Engineer: The target is a ricin B lectin domain-containing protein from the Telluria group.

Target sequence: MRLLLPFLLATVAHGASANPPSFSLHSAFTGHDNCLDIVNAENRDQLHMARCGPYTGQMWELVPDAVNSFVRLRARFTGEDMCLDVVNDGNNSQVHMASCANVTGQQWHMDQTGPGQGVRLWNEFTGQGKCLDIVNDGSGRVHLASCGDYSGQYWNKRSRRRG

Starting minibinder sequence: MEKLSKEELAKIIENAVKLLVIIYGNELSKEELFEKFLELMREAIKGKGDPVEYVKKRFKDVGEWYEYYQEVKNR

Computed backbone of the complex, before any changes:
Amino acid sequence: MRLLLPFLLATVAHGASANPPSFSLHSAFTGHDNCLDIVNAENRDQLHMARCGPYTGQMWELVPDAVNSFVRLRARFTGEDMCLDVVNDGNNSQVHMASCANVTGQQWHMDQTGPGQGVRLWNEFTGQGKCLDIVNDGSGRVHLASCGDYSGQYWNKRSRRRG
Amino acid sequence: MEKLSKEELAKIIENAVKLLVIIYGNELSKEELFEKFLELMREAIKGKGDPVEYVKKRFKDVGEWYEYYQEVKNR
């Protein structure tokens, strides 16, 4: 009876459809006060680092796939139909938001780098050797670069749970 | 409807827990984490069985499941 009761309580979820928890994404390179952000323009433009604030373009959701052991990344600004993706242009070093689809450029992995050091992000299209990184030119632009021990490739998520 | 093999089920369970550890860490209660786990399992085995039935075959109760969650988290 107790065994059935704990499972029944877990499977009878409280019925309110709460929004999934969202996260801000910070890089060791740009520090705590800068967040991964979607440029507020008419298009699916570049991702960049911007000063953190209460902006939906900085509120990310990790959407897991347990069959294939990856996540998709969505932001509230662009909604549930847009996913972080690689621009398939032959160089494959740019990222953008694109319509969610079953494509390898939207299949991201988060590798722990050590206690408290954050994670590297890589995707199935460009492989384990290319990591999400910040262009080191003062622009705050985000791209894919060869993985290494670089502060621009160490990402920390901070929960933005709502009450 | 095709039934999942024991090996396929074990892999999906492991993947689901690993992903939840990455996404939530210690930020949710045991009960909230288990609800997320069932949601993820339901999607992963869609059309191949009842996720609660499969979970009951692997774990005695939510407590044993949570011990597994902590084990994976501490790897």
């Amino acid at each position: 009876m107790r065994l059935l009761l704990p499972f029944l309580l877990a499977t009878v979820a409280h019925g309110a459809s709460a929004n999934p928890p969202s996260f801000s994404l910070h890089s060791a390179f740009t520090g705590h006060d800068n967040c991964l952000d979607i440029v507020n323009a008419e298009n699916r433009d570049q991702l960049h680092m911007a000063r953190c604030g209460p902006y939906t373009g900085q509120m990310w959701e990790l959407v897991p796939d347990a069959v294939n052991s990856f996540v998709r990344l969505r932001a509230r600004f662009t909604g549930e139909d847009m996913c972080l993706d690689v621009v398939n242009d032959g160089n494959n070093s740019q990222v953008h938001m694109a319509s969610c689809a079953n494509v390898t450029g939207q299949q991201w992995h988060m590798d722990q780098t050590g206690p408290g050091q954050g994670v590297r992000l890589w995707n199935e299209f460009t492989g384990q050797g290319k990591c999400l990184d910040i262009v080191n030119d003062g622009s705050g632009r985000v791209h894919l670069a060869s993985c290494g021990d670089y502060s621009g490739q160490y990402w920390n998520k901070r929960s933005r749970r709502r009450g | 409807m095709e039934k999942l093999s024991k090996e396929e089920l074990a892999k999906i369970i492991e993947n689901a827990v690993k992903l939840l550890v990455i996404i939530y860490g210690n930020e949710l209660s045991k009960e909230e984490l288990f609800e997320k786990f069932l949601e993820l399992m339901r999607e992963a085995i869609k059309g191949k069985g009842d996720p609660v039935e499969y979970v009951k075959k692997r774990f005695k109760d939510v407590g044993e499941w949570y011990e597994y969650y902590q084990e994976v988290k501490n790897r």

Analyst: All structures and binding effects here come from computation, not measurement.

Engineer: The first round puts leucine in place of Val52, a residue in the binder's third helix with no steady target contact. Tell me whether that affects binding.

Analyst: It doesn't appear to in the prediction. The longer leucine reaches the target's Phe7, but that contact apparently adds little, so valine stays.

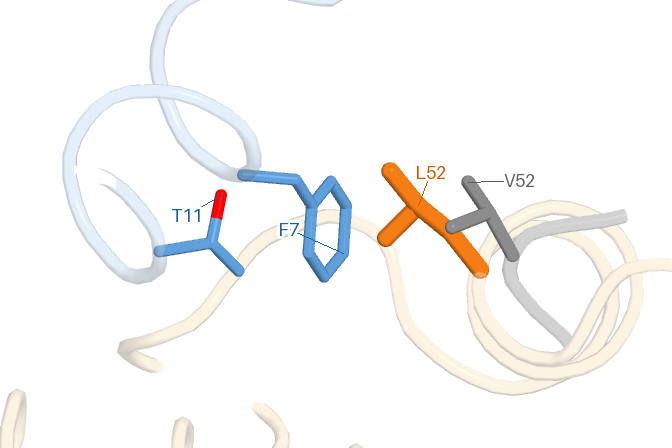
Leucine in place of binder Val52 near target Phe7 and Thr11, with the old side chain gray, the new one orange and target residues blue. In every panel, a dashed line is a polar contact in that particular model; some don't hold up in repeat predictions, and the text doesn't count them.

Engineer: Leu19, in the binder's first helix, rests against the target's Pro64 and Ser69. Would glycine there make a stronger or weaker candidate?

Analyst: Far weaker, by prediction, with no reliable bound arrangement. Glycine removes the nonpolar side chain covering Pro64, which probably leaves a gap and may loosen the helix. Leucine stays.

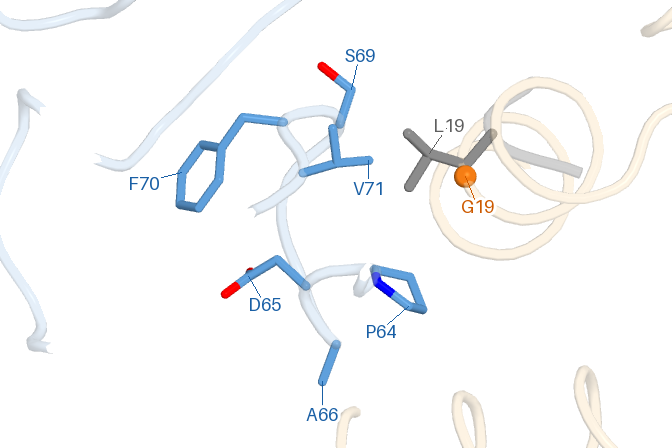
Glycine in place of binder Leu19, near target Pro64 and Ser69.

Engineer: Does the binder do better with phenylalanine in place of its Trp65, a fourth-helix residue with no lasting hold on the target?

Analyst: Yes, predicted binding is far better, and this becomes the parent sequence. Phenylalanine makes no steady target contact either, so contacts don't explain the gain. The smaller ring may fit the binder's own fold better.

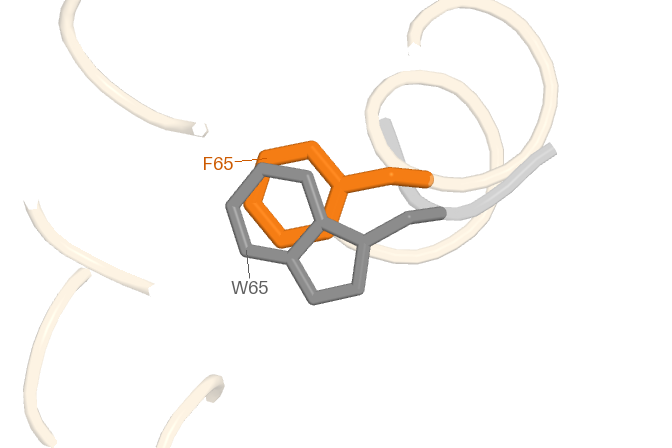
Phenylalanine in place of binder Trp65, with no target residue close enough to show.

Engineer: The binder's Ile23, in the first helix, packs against target Leu62 and Pro64, and its backbone hydrogen-bonds to target Lys157. Tell me whether threonine there affects binding.

Analyst: It seems to: predicted binding weakens sharply, with no convincing placement on the target. Threonine is branched like isoleucine but smaller and polar, probably a poor match for that greasy patch. Isoleucine stays.

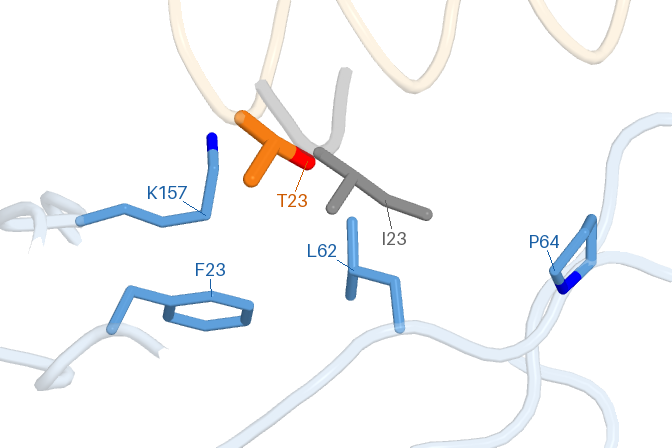
Threonine in place of binder Ile23, near target Leu62, Pro64 and Lys157.

Engineer: Back at the binder's Val52, which holds no steady contact, would tyrosine make a stronger or weaker candidate?

Analyst: Much weaker, the prediction says, so it is dropped. Tyrosine finds no steady partner on the target, and the binder shifts position. A site that tolerates leucine may lack room for a large ring.

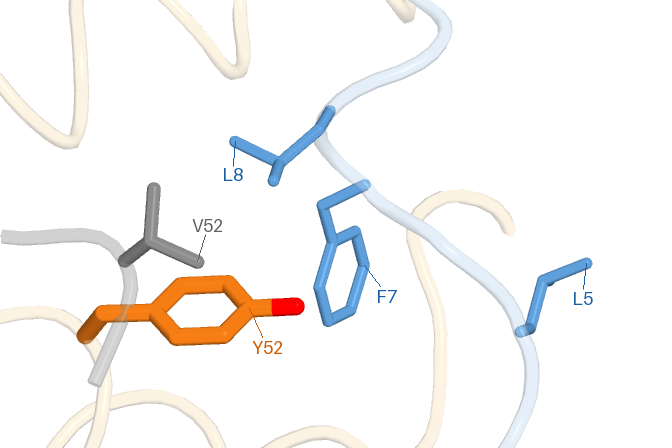
Tyrosine in place of binder Val52, near target Leu5, Phe7 and Leu8.

Engineer: In the parent sequence, second-helix Glu35 has no persistent target contact. Is binding better with aspartate in its place?

Analyst: No, it is predicted to be about the same. Aspartate keeps the negative charge and only grazes the target's Thr11, so little probably changes. Glutamate stays.

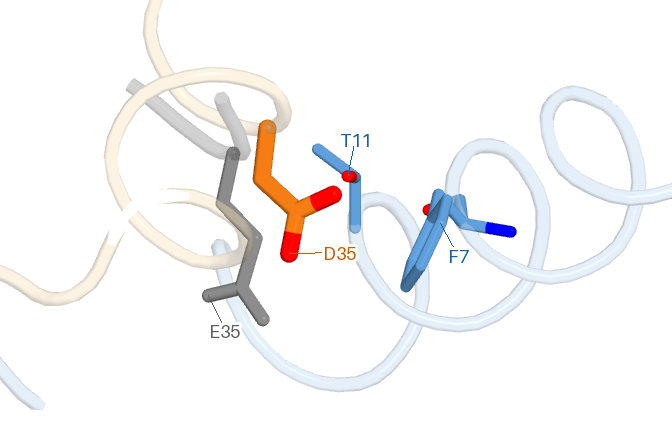
Aspartate in place of binder Glu35, near target Phe7 and Thr11.

Engineer: Next the binder gets lysine in place of Ala44 and glutamate in place of Val52. Ala44, in the second helix, brushes target Ala66 and Val67, while Val52 has no steady contact. Tell me whether the pair affects binding.

Analyst: It seems to: computed binding falls steeply, with no dependable complex, and neither is kept. Lysine might crowd the target's loop, or glutamate might disturb the binder's packing, but their effects can't be separated.

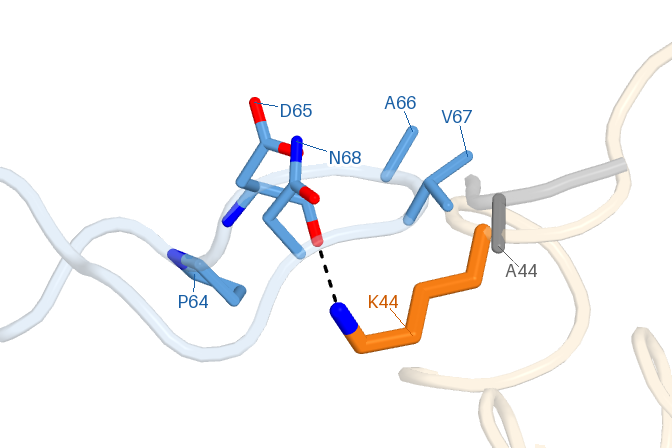
Lysine in place of binder Ala44, near target Ala66 and Val67.

Engineer: Would leucine in place of Ala16, with aspartate in place of Ala44, make a stronger or weaker binder? First-helix Ala16 lightly touches target Ala66, and Ala44 skims Ala66 and Val67.

Analyst: Far weaker in the model, which finds no trustworthy docking, so both alanines stay. Added bulk or charge so near the target's loop may be hard to accommodate, though either mutation could be responsible.

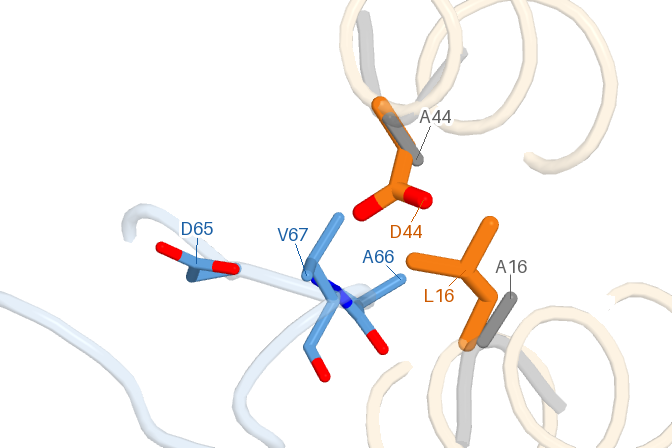
Leucine and aspartate in place of binder Ala16 and Ala44, overlaid on the parent's pose near target Asp65, Ala66 and Val67.

Engineer: Does binding improve with aspartate in place of the binder's loop residue Asn26, plus leucine in place of Val52? Neither original steadily touches the target.

Analyst: Yes, it is predicted to improve, and both enter the parent sequence. Neither new residue makes a steady contact, leaving the gain unexplained. Leucine alone was neutral earlier, but in a different parent, so aspartate can't take sole credit.

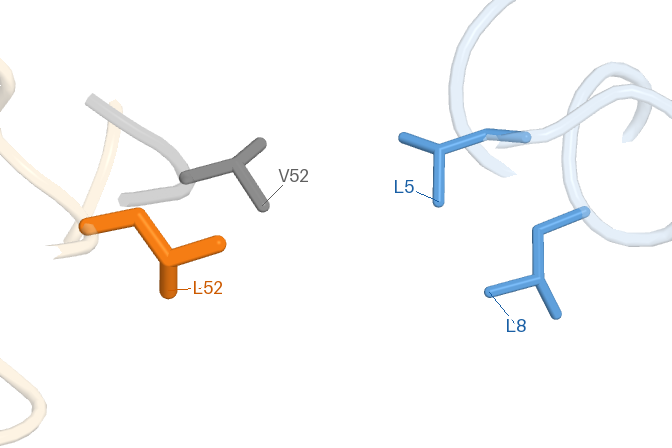
Leucine in place of binder Val52, near target Leu5 and Leu8.

Engineer: Now the binder has aspartate in place of Ile23 and leucine in place of Ala44. Ile23 engages target Leu62, Pro64 and Lys157, and Ala44 grazes Ala66 and Val67. Tell me whether binding changes.

Analyst: It seems to: predicted binding is much weaker, with no credible bound position, and both are discarded. A charge against the nonpolar patch is a plausible cause, given the threonine result, but leucine may contribute.

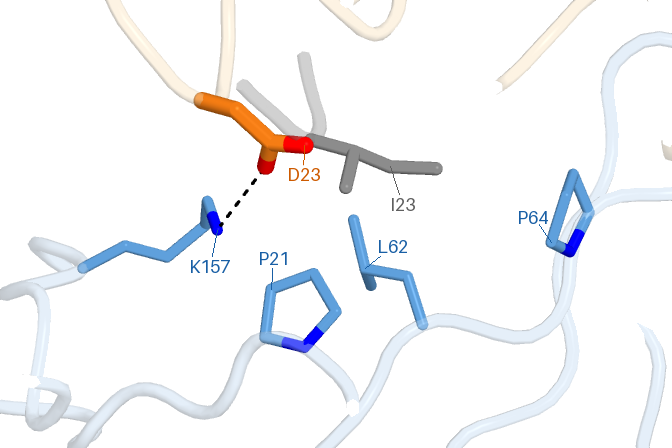
Aspartate in place of binder Ile23, near target Leu62, Pro64 and Lys157.

Engineer: The binder's Ile12, in the first helix, leans on target Val67. Would tryptophan there be a stronger or weaker candidate?

Analyst: Far weaker, as modelled, so isoleucine stays. Tryptophan still meets Val67, and binder Leu19 gains target Phe70. However, Leu19 loses target Ala66, and binder Tyr24 loses target Pro21. The bulky ring probably disturbs the fit along the helix.

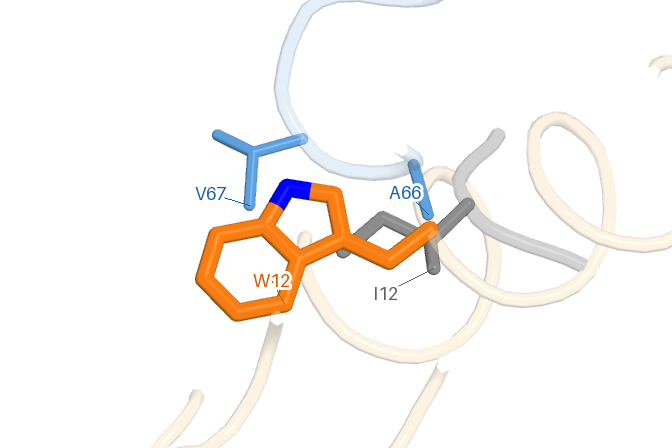
Tryptophan in place of binder Ile12, near target Ala66 and Val67.

Engineer: The binder's first-helix Ile22 packs against target Met110, with a backbone hydrogen bond to Lys157. Is binding better with tyrosine there?

Analyst: No, it is predicted to be worse, and isoleucine stays. Tyrosine keeps both contacts and adds target Val119, but the binder moves. Making room for the ring may cost more than the extra contact returns.

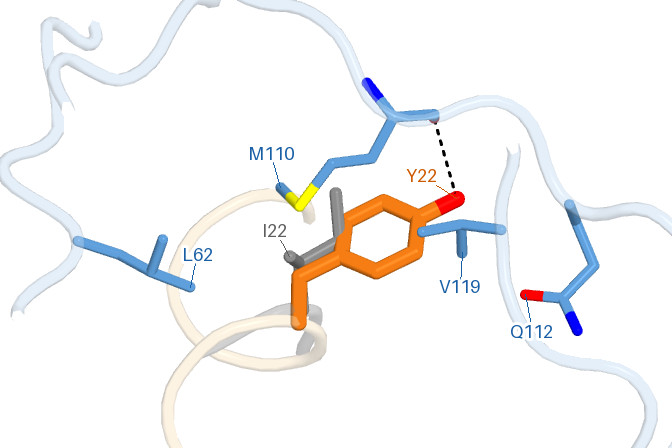
Tyrosine in place of binder Ile22, near target Met110 and Val119.

Engineer: The binder's Leu19 now lies against target Pro64, Ala66 and Ser69. Tell me whether phenylalanine in its place affects binding.

Analyst: It seems to: modelled binding drops sharply, and no reliable complex emerges. With glycine also faring badly, this site appears to need a particular size and shape as well as nonpolar character. Leucine stays.

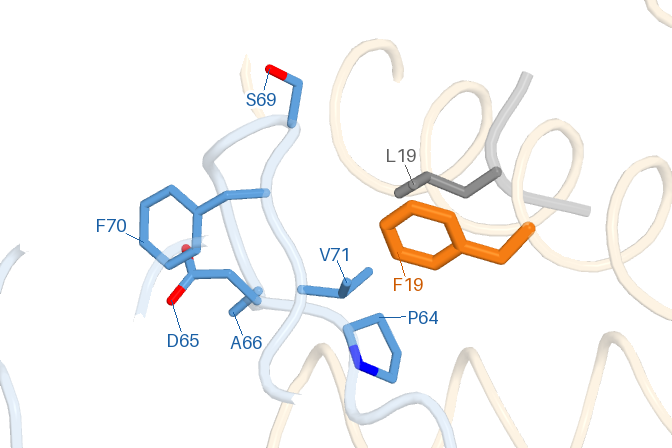
Phenylalanine in place of binder Leu19, near target Pro64, Ala66 and Ser69.

Engineer: The binder's first-helix Asn15 hydrogen-bonds to the backbone of target Ala66 and packs against Ala66 and Ser69. Its second-helix Glu39 has no steady contact. Would tyrosine in place of Asn15, with serine in place of Glu39, be stronger or weaker?

Analyst: Much weaker, by prediction, with no convincing placement, so neither is kept. Tyrosine is probably too large to reproduce asparagine's close hydrogen bond, although serine's share is unknown.

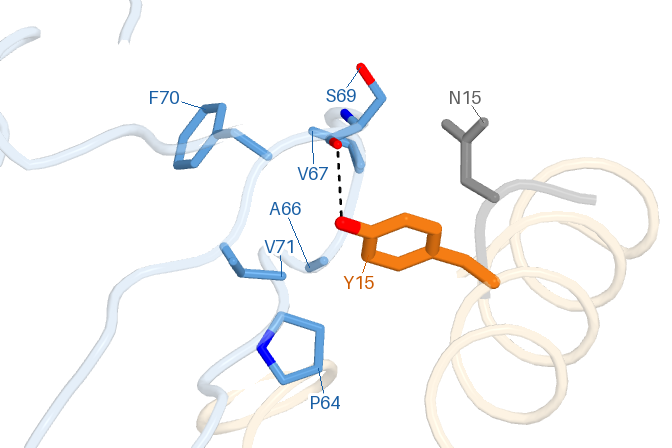
Tyrosine in place of binder Asn15, near target Ala66 and Ser69.

Engineer: Does the binder do better with leucine in place of Lys36, a second-helix residue without steady target contact?

Analyst: No, predicted binding is far worse, and the bound position becomes uncertain. No lost lysine contact explains this, though replacing a charge with a greasy group might alter how the binder's helices pack. Lysine stays.

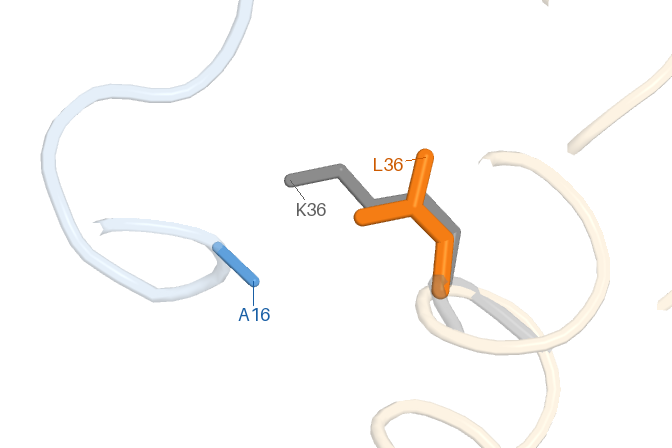
Leucine in place of binder Lys36, overlaid on the parent's pose near target Ala16.

Engineer: Take serine in place of the binder's Asn15, which contacts target Ala66 and Ser69, and alanine in place of Glu39, which has no steady partner. Tell me whether they affect binding.

Analyst: They seem to: predicted binding weakens, and both are dropped. Serine keeps the bond to Ala66's backbone and adds one to Ser69, but the binder shifts and its Ile12 loses target Val67. The shorter side chain may pull the helix out of place, though alanine could also matter.

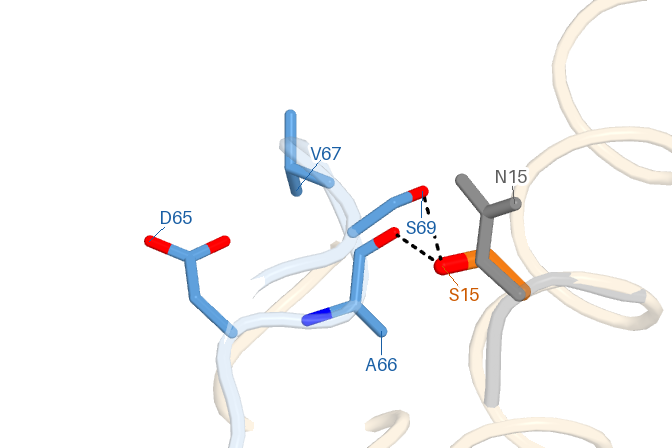
Serine in place of binder Asn15, near target Ala66, Val67 and Ser69.

Engineer: Would glycine in place of Asn15, with alanine in place of Ile23, make a stronger or weaker binder? The originals meet target Ala66 and Ser69, and Leu62, Pro64 and Lys157, respectively.

Analyst: Far weaker in the computation, with no dependable docking, so both originals stay. Removing a hydrogen-bonding side chain and a nonpolar one probably loosens two holds at once, in unknown proportions.

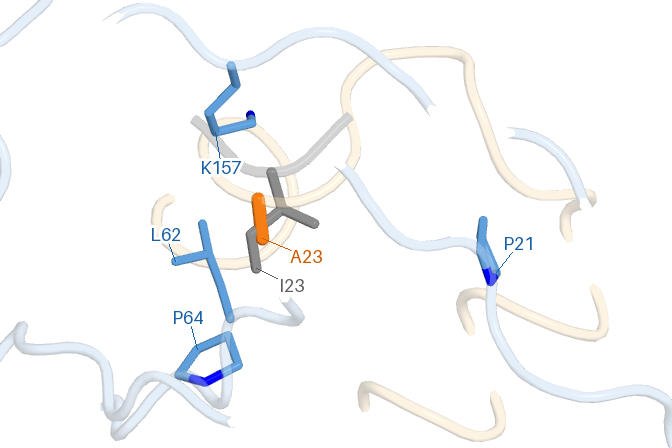
Alanine in place of binder Ile23, near target Leu62, Pro64 and Lys157.

Engineer: Is binding better with glycine in place of the binder's Ile22, which touches target Met110 and bonds to Lys157?

Analyst: No, it is predicted to be about the same, so isoleucine stays. The Met110 contact goes, but the backbone hydrogen bond survives. Binder Leu19 gains target Phe70, and binder Ile23 and Tyr24 gain target Phe23, perhaps compensating. This position seems to tolerate losing bulk better than adding it.

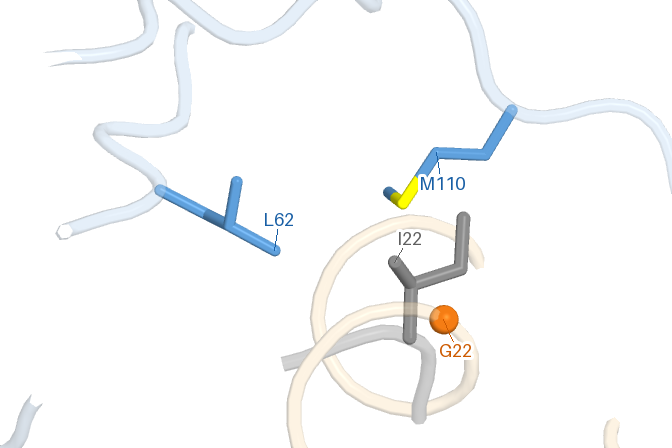
Glycine in place of binder Ile22, near target Leu62 and Met110.

Engineer: The binder's Ala16 just brushes target Ala66. Tell me whether tryptophan in its place affects binding.

Analyst: It seems to: predicted binding weakens greatly, with no credible complex, and alanine stays. There is probably little room against the target's loop, which also fits the earlier pair containing leucine here.

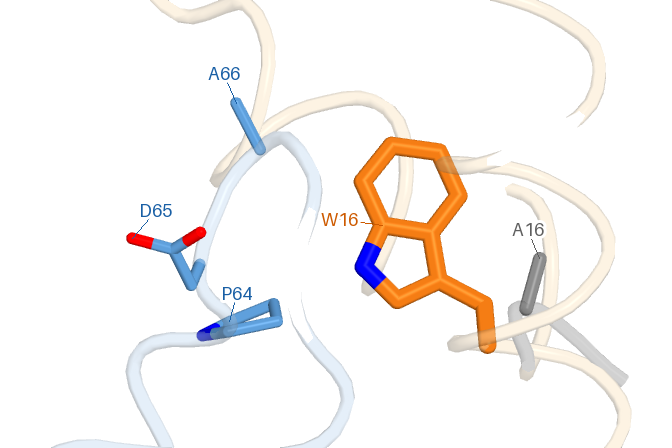
Tryptophan in place of binder Ala16, near target Pro64, Asp65 and Ala66.

Engineer: Which design comes out best?

Analyst: The one carrying Asp26, Leu52 and Phe65. It is predicted to bind far better than the start, with a confidently modelled interface, although none of those residues steadily touches the target.

Its sequence is: MEKLSKEELAKIIENAVKLLVIIYGDELSKEELFEKFLELMREAIKGKGDPLEYVKKRFKDVGEFYEYYQEVKNR

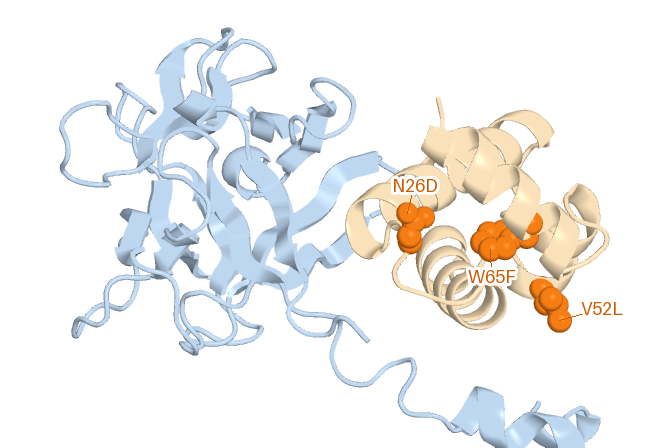
The final complex, with the target pale blue, the binder pale orange and side chains that differ from the start as orange spheres.

Engineer: What does this target want from a binder?

Analyst: The predictions favor a first helix fitted closely to the target's strands and the loop holding Ala66 and Val67. They favor medium-sized nonpolar binder residues: Ile12 on Val67, Leu19 on Pro64, Ala66 and Ser69, and Ile23 on Leu62 and Pro64. Binder Asn15 supplies a compact polar group for Ala66's backbone, though it was only changed in pairs.

The backbone at binder positions 22 and 23 bonds to target Lys157, while the side chain at 22 appears dispensable. Binder Tyr24 on Pro21, Leu40 on Pro64 and Ala66, and a hydrogen bond from Glu27 to Ser159 complete the modelled interface, though none was varied.

The predictions favor keeping alanine at binder position 16 and, less certainly, 44. They argue against aromatic rings at 12, 16, 19, 22 and 52, glycine at 19, polarity at 23 and leucine at 36. Extra contacts alone don't ensure better predicted binding, and positions away from the interface deserve attention too.